Improving a nanobody against gliding motility protein GldC

The target is GldC from Flavobacteriales: MKDEITKETTITLKVGLDENQVPVDMHWNASDGGGNGKCKAFMLSIWDEVDENTMRIDLWNKEMSVYDMQRFFHQTLLTMSDTFKNATGQENISNDIRKFADEFAKKTELLG

The starting nanobody is: EVQLVESGGGVVQPGRSLRLSCAASGFNISKYFMHWVRQAPGKGLEWIGNIWPFGEIFDNPSLKSLVTISRDDSTNTLYLQMNSLRAEDTAIYYCARSNQLFNGNPLELITSWGKGTLVTVSS

Here is the predicted structure of the unmutated complex.
């Protein structure tokens, strides 16, 4: 059995750094009509298949407020619950992640 | 088993150069963030710089032009080249590994440390 590649796409994160190596301008692009734009923050997680280890790169620029970061984390938790459900079918565990996301929003006062 | 073994320390005169090595085993250094950190006598840890899995190198701005970090993937070895050494560069130098990077002080992300190698800059 052989996997055939029928399309390749490229996702690019460009990070502009100032003289102190602080992110000041970040842009994302997805080829083949996937979109592009500026961003204030990103969290990248990559599962390395050989080492079975998660590599993380988490960057944000000077415009990313505490409130923005809290909103970013809340939305990330919610979408991670959806991804887990779709990838594994484990709805009960996905709901546990969603319940924590709700508690996160309460504790950070995002909804109130 | 993750192991990091630093070498190349010793006594060196001010103004001279020194190259430290860190032999890594149990993992592929090209797939992790590799750091150099030092601790002067009686002081806290000072991050020197790192090299990212894709080869980008970031230095502590206060040490700009004084240090060069490099990596040899074929020997799984990390290097620190130090030039124009001063007495204030006397410290224990550590090799370290992390699988995460974020803005700010990377010391909190380090999960694996070498035993360190002592560099003494003295006339």
């Amino acid at each position: 059995m052989k996997d055939e590649i029928t399309k390749e796409t490229t996702i690019t994160l460009k990070v502009g750094l100032d003289e102190n190596q602080v992110p000041v301008d970040m842009h994302w692009n997805a080829s083949d009509g996937g979109g592009n734009g500026k961003c204030k923050a990103f969290m990248l997680s990559i599962w390395d298949e050989v080492d079975e280890n998660t590599m993380r790169i988490d960057l944000w620029n000077k415009e990313m407020s505490v409130y923005d970061m809290q909103r970013f984390f809340h939305q990330t938790l919610l979408t991670m619950s959806d991804t887990f459900k779709n990838a594994t079918g484990q709805e009960n565990i996905s709901n546990d992640i969603r319940k924590f996301a709700d508690e996160f929003a309460k504790k950070t006062e995002l909804l109130g | 088993e993750v192991q990091l073994v630093e070498s190349g320390g010793g006594v060196v005169q001010p103004g001279r150069s020194l190259r430290l090595s860190c032999a890594a085993s149990g993992f592929n250094i090209s797939k992790y963030f590799m750091h150099w950190v030092r601790q002067a006598p009686g002081k806290g840890l000072e991050w020197i710089g790192n090299i990212w899995p894709f080869g980008e190198i970031f230095d502590n701005p206060s040490l700009k032009s004084l240090v060069t970090i490099s990596r040899d993937d074929s020997t799984n070895t990390l290097y620190l080249q130090m030039n124009s050494l001063r007495a204030e560069d006397t410290a224990i130098y550590y090799c370290a590994r992390s699988n995460q990077l974020f803005n700010g002080n990377p010391l909190e992300l380090i999960t694996s440390w070498g035993k360190g190698t002592l560099v003494t800059v003295s006339s």

All structures and outcomes here are a model's predictions, plausible but untested by experiment.

1. What does N to H at binder position 28, in CDR1, do? The asparagine has no lasting contact with the target. Result: The substitution is predicted to strengthen binding, and this design becomes the reference, the best so far and the basis for the next round. H28 lies against target D51 and makes hydrogen bonds to it, one through the backbone, which probably anchors the loop.

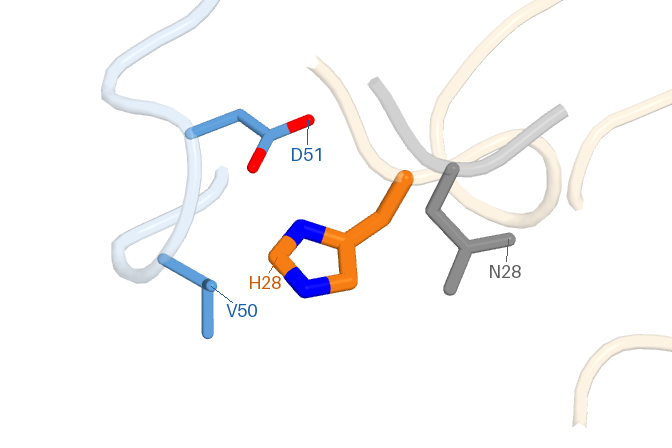
N to H at position 28 near target V50 and D51, with the old side chain gray, the new one orange and target residues blue. Throughout, dashed lines are the polar contacts of just the one model drawn; the discussion ignores those that don't recur across predictions.

2. How do K to R at position 31 and L to A at position 101 fare together? Binder K31 forms a salt bridge with target D48, while L101, in CDR3, pairs its backbone with target R56 and D58. Result: The pair is computed to be favorable and is kept. The bridge and backbone bonds persist, and binder R31 and H28 now touch target V50. Arginine's broader tip may be responsible, but neither substitution is tested alone.

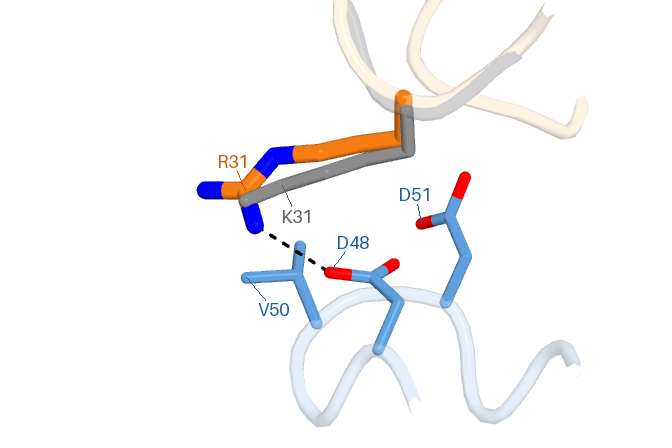
K to R at position 31, with target D48, V50 and D51.

3. What follows from D to P at position 59 and A to V at position 101? The backbone of binder D59, in CDR2, bonds to target Q21, and that of A101 to target R56 and D58. Result: Together they are expected to help, and both enter the reference. Those bonds remain and V101 adds contact with target I57, though binder N103 leaves target L59. Either the extra packing or stiffening by proline could explain the gain.

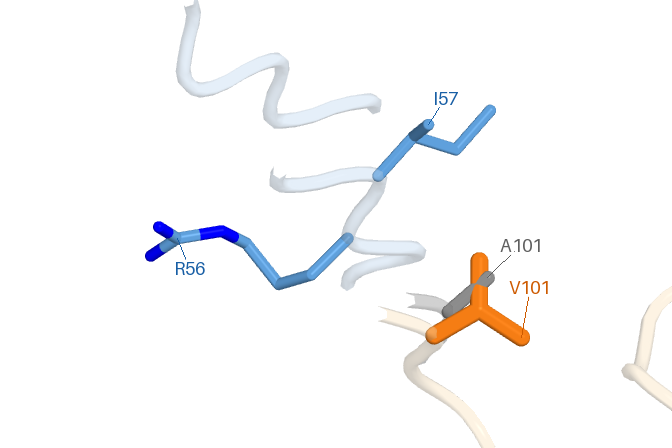
A to V at position 101, with target R56 and I57.

4. Does N to D at position 99 matter? This CDR3 asparagine hydrogen-bonds to target N53 and to the backbones of target T54 and R56. Result: Binding is predicted to weaken, so N99 stays. Aspartate holds only the bond to target R56. Its side chain cannot donate hydrogen bonds, and its charge may suit this acidic site poorly.

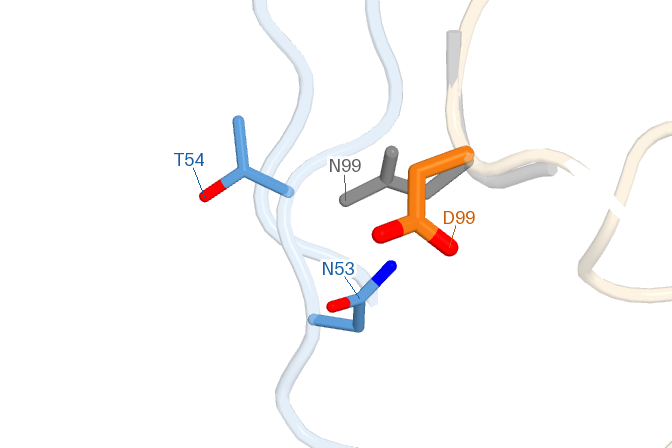
N to D at position 99, with target N53 and T54.

5. What about Q to K at position 100 with N to V at position 103? Binder Q100 rests on target R56 and bonds to target D58. Binder N103 touches target P23 and W60, bonding to the latter's backbone. Result: The pair is computed to be strongly unfavorable and is dropped. Both hydrogen bonds vanish, although V103 gains contact with target L59 and a backbone bond to target D58. The lost bonds may be to blame, as may lysine's charge beside an arginine.

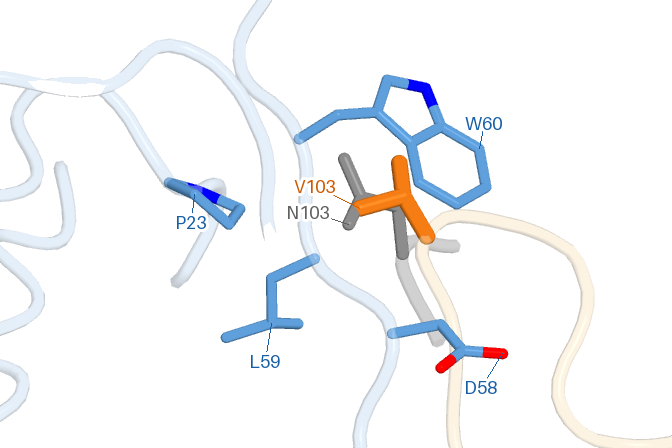
N to V at position 103, with target P23, D58, L59 and W60.

6. What happens with F to S at position 102? The phenylalanine, in CDR3, sits against target D58 and W60. Result: Serine is expected to help and joins the reference. It touches the same two residues, so the contacts do not explain the gain. A small polar group may simply be a better neighbor for the aspartate.

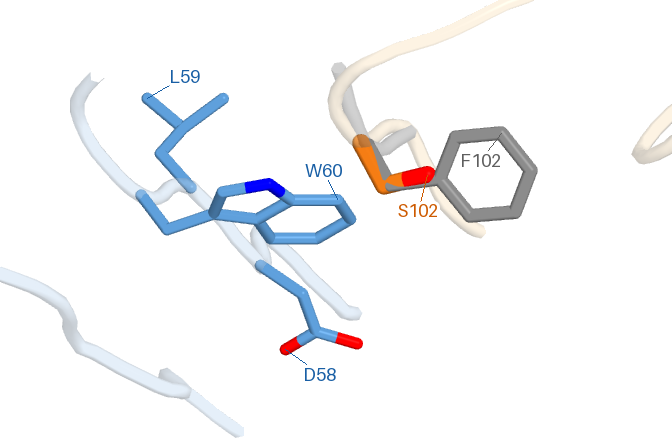
F to S at position 102, with target D58, L59 and W60.

7. How does Q to D at position 100 compare? In the current reference, the glutamine just leans on target R56. Result: This substitution is predicted to weaken binding and is set aside. Aspartate still meets target R56 but forms no salt bridge, and binder N99 loses its bond to target T54. Repulsion from target D58 is a plausible cause.

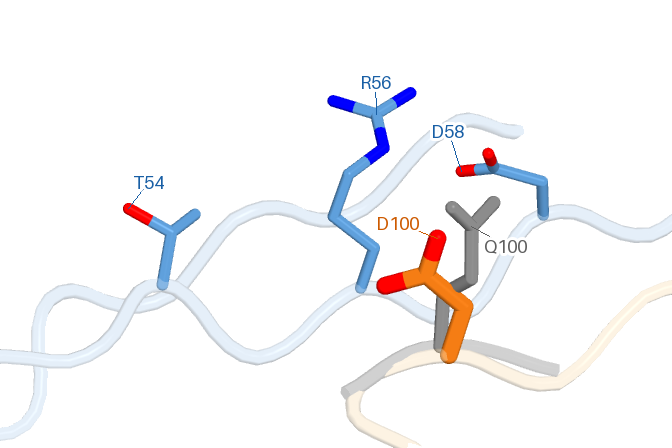
Q to D at position 100, with target T54, R56 and D58.

8. What is the effect of Y to A at position 32? This CDR1 tyrosine lies against target D51 and N53. Result: Predicted binding is about the same, and the reference keeps Y32. Alanine makes no consistent contact, binder R31 leaves target M55, and binder N99 loses its bond to target T54. Evidently some contacts can go at little cost.

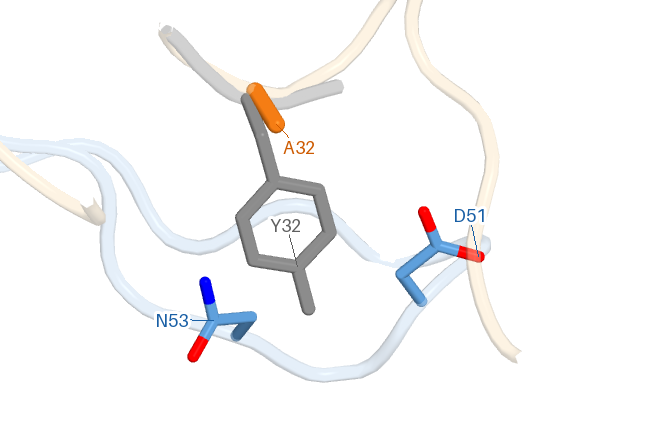
Y to A at position 32, with target D51 and N53.

9. Where do N to D at position 99 and N to S at position 103 lead? Binder N99 bonds to the backbones of target T54 and R56, while N103 touches target P23 and bonds to target W60. Result: The combination is expected to hurt, and both asparagines stay. D99 bonds to target N53 in place of T54. S103 keeps target W60 and gains a backbone bond to target D58 but loses target P23, while binder H28 leaves target V50. Given round 4, the aspartate could account for the decline.

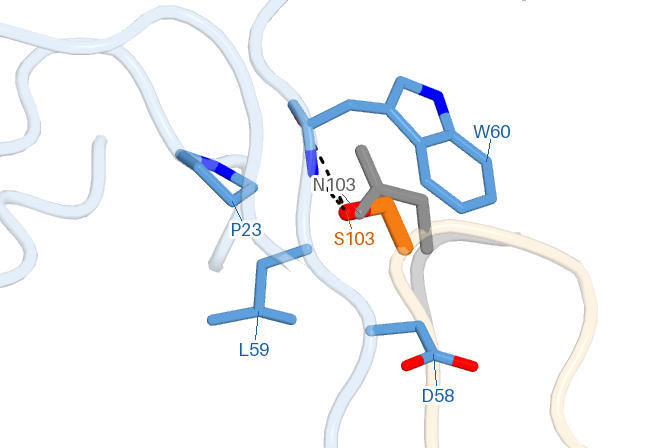
N to S at position 103, with target P23, D58, L59 and W60.

10. What does H to S at position 28 change? The histidine touches target V50 and D51 and hydrogen-bonds to the latter. Result: Serine is computed to be unfavorable, so H28 remains. S28 only grazes target D51, and binder R31 loses target M55. This supports the idea that histidine anchors CDR1.

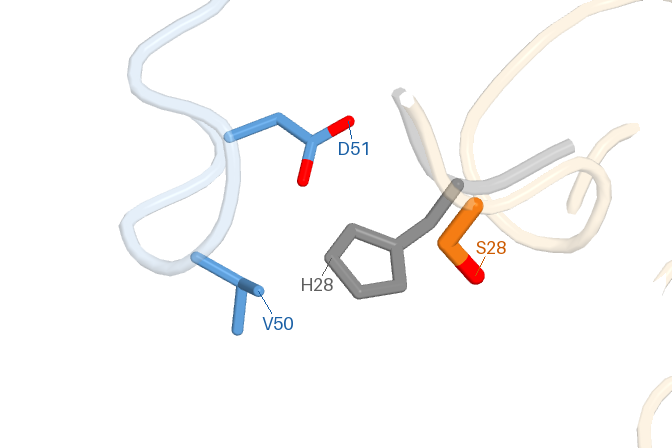
H to S at position 28, with target V50 and D51.

11. Does F to Y at position 27 make a difference? This CDR1 phenylalanine only brushes target D51. Result: The substitution is computed to be roughly neutral and is not adopted. Tyrosine's contact is just as faint, suggesting that its hydroxyl finds no useful partner.

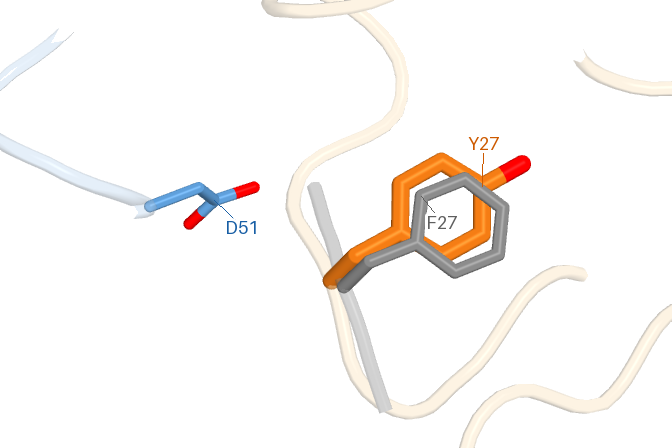
F to Y at position 27, with target D51.

12. How does V to A at position 101 fare? Valine pairs its backbone with target R56 and D58 and touches target I57. Result: Binding is predicted to change little, and V101 stays. Alanine keeps the backbone bonds but loses target I57, which binder F54 now touches, and binder S102 gains a bond to the backbone of target D58. In hindsight, P59 is the likelier source of the gain in round 3.

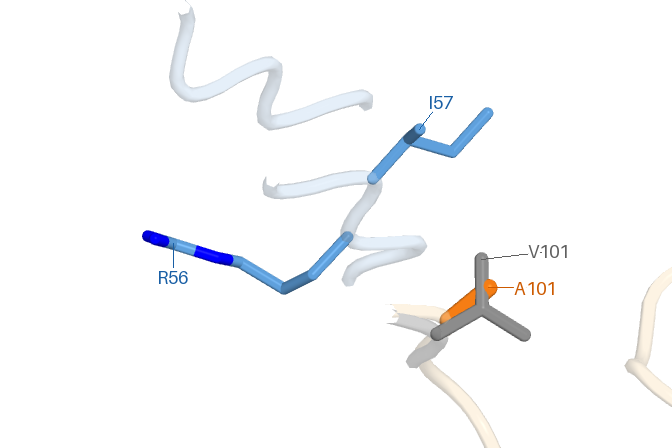
V to A at position 101, with target R56 and I57.

13. And V to F at position 101? Valine again starts against target I57, between its backbone partners. Result: Phenylalanine is expected to hurt and is discarded. The backbone pairing survives and binder S102 gains a bond to target D58, but the ring meets target L59 instead of I57. Binder R31 loses target M55, and framework residue P61 loses target Q21, hinting that the bulk shifts the nanobody.

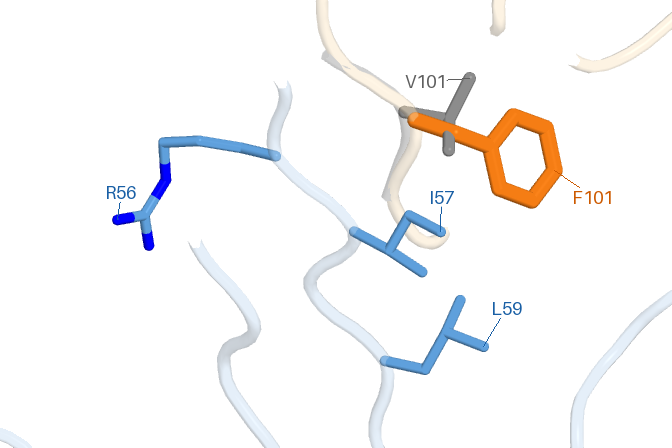
V to F at position 101, with target R56, I57 and L59.

14. What comes of R to K at position 31 with P to Y at position 59? Binder R31 bridges to target D48 and touches target V50, D51 and M55, while the P59 backbone bonds to target Q21. Result: The pair is predicted to weaken binding, leaving the reference unchanged. The bridge and bond survive, but K31 misses target D51, binder H28 loses target V50, and binder P61 loses target Q21. Lysine's narrower tip or a looser backbone could be responsible.

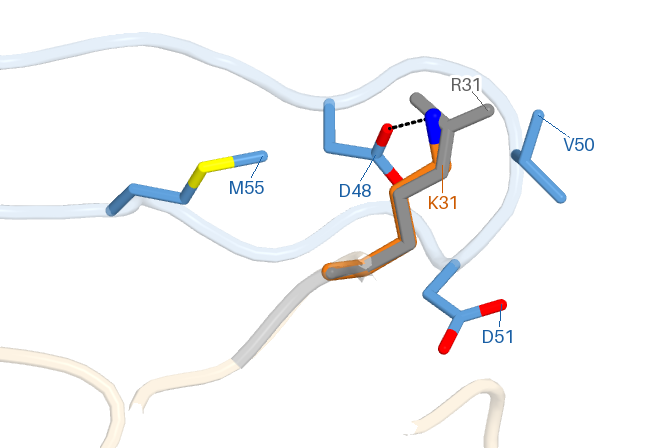
R to K at position 31, with target D48, V50, D51 and M55.

15. What do F to D at position 58 and S to H at position 102 bring? Binder F58, in CDR2, covers target L17 and Q21, and S102 touches target D58 and W60. Result: They are expected to hurt greatly, and neither is kept. The new aspartate loses target L17 and scarcely reaches target Q21. Histidine retains serine's contacts, and binder Q100 regains its bond to target D58. Lost hydrophobic packing seems the likeliest cause, though a ring at 102 may also cost something.

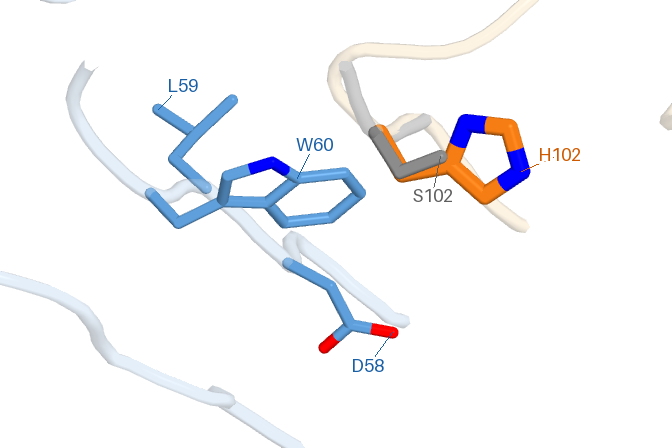
S to H at position 102, with target D58, L59 and W60.

16. How about R to K at position 31 with N to P at position 103? Binder R31 spans target D48, V50, D51 and M55, while N103 touches target P23 and bonds to the backbone of target W60. Result: Binding is predicted to weaken sharply, so the reference stands. K31 keeps only target D48, and binder H28 leaves target V50. Proline adds contact with target L59, and binder F54 with target I57, but the bond to target W60 is gone. Proline's inability to donate that bond may matter most, although the substitution is not isolated.

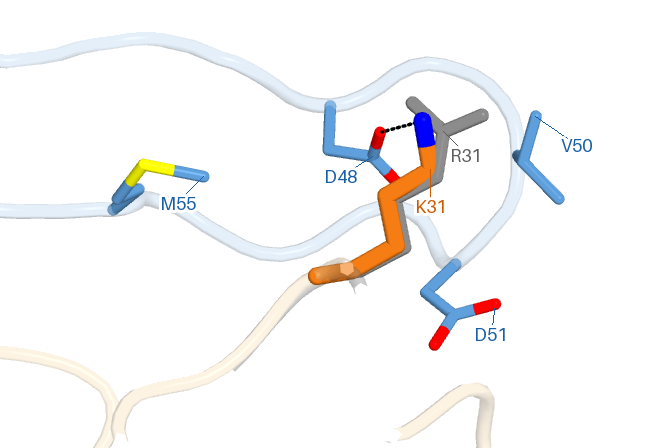
R to K at position 31, with target D48, V50, D51 and M55.

17. What happens with H to S at position 28 and Q to S at position 100? Binder H28 engages target V50 and D51, and Q100 rests on target R56. Result: The pair is computed to be unfavorable and is dropped. S100 still touches target R56, but S28 hardly reaches target D51, and binder F33 replaces R31 against target M55. Round 10 suggests that losing histidine is explanation enough.

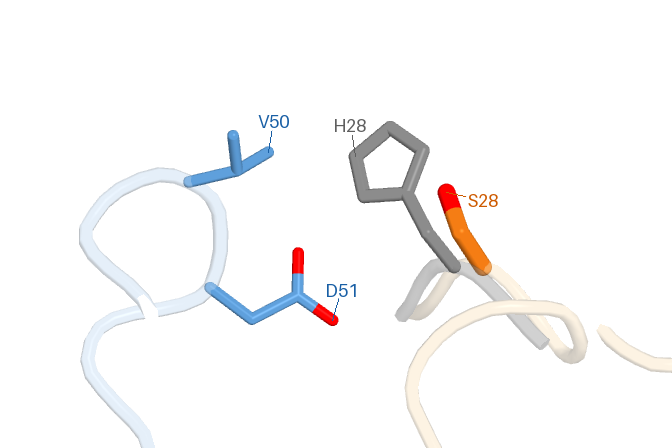
H to S at position 28, with target V50 and D51.

The best design overall is the reference from round 6, carrying H28, R31, P59, V101 and S102. It is predicted to bind far more strongly than the start, with a confidently modelled interface: EVQLVESGGGVVQPGRSLRLSCAASGFHISRYFMHWVRQAPGKGLEWIGNIWPFGEIFPNPSLKSLVTISRDDSTNTLYLQMNSLRAEDTAIYYCARSNQVSNGNPLELITSWGKGTLVTVSS

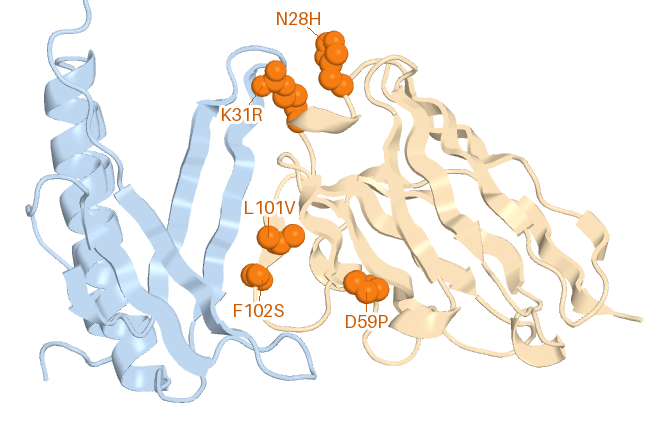
The final complex, with the target pale blue, the binder pale orange and side chains that differ from the start as orange spheres.

Against GldC, the predictions favor a CDR3 whose backbone pairs, at binder positions 99 and 101, with the target strand bearing R56 and D58. They prefer neutral amides at 99 and 100, valine or alanine at 101, and serine at 102. Asparagine at 103 bonds to the backbone of target W60, and both variants lacking that bond fare far worse, though each carries a second substitution.

On either side, the predictions favor histidine at binder position 28 for target D51, arginine at 31 for target D48 and V50, phenylalanine at 58 for target L17, and proline at 59, the last three on evidence from paired substitutions. Binder positions 27 and 32 tolerate the changes tried. The predictions argue against aspartate at 99, 100 and probably 58, a bulky ring at 101 or 102, and trimming position 28 to serine.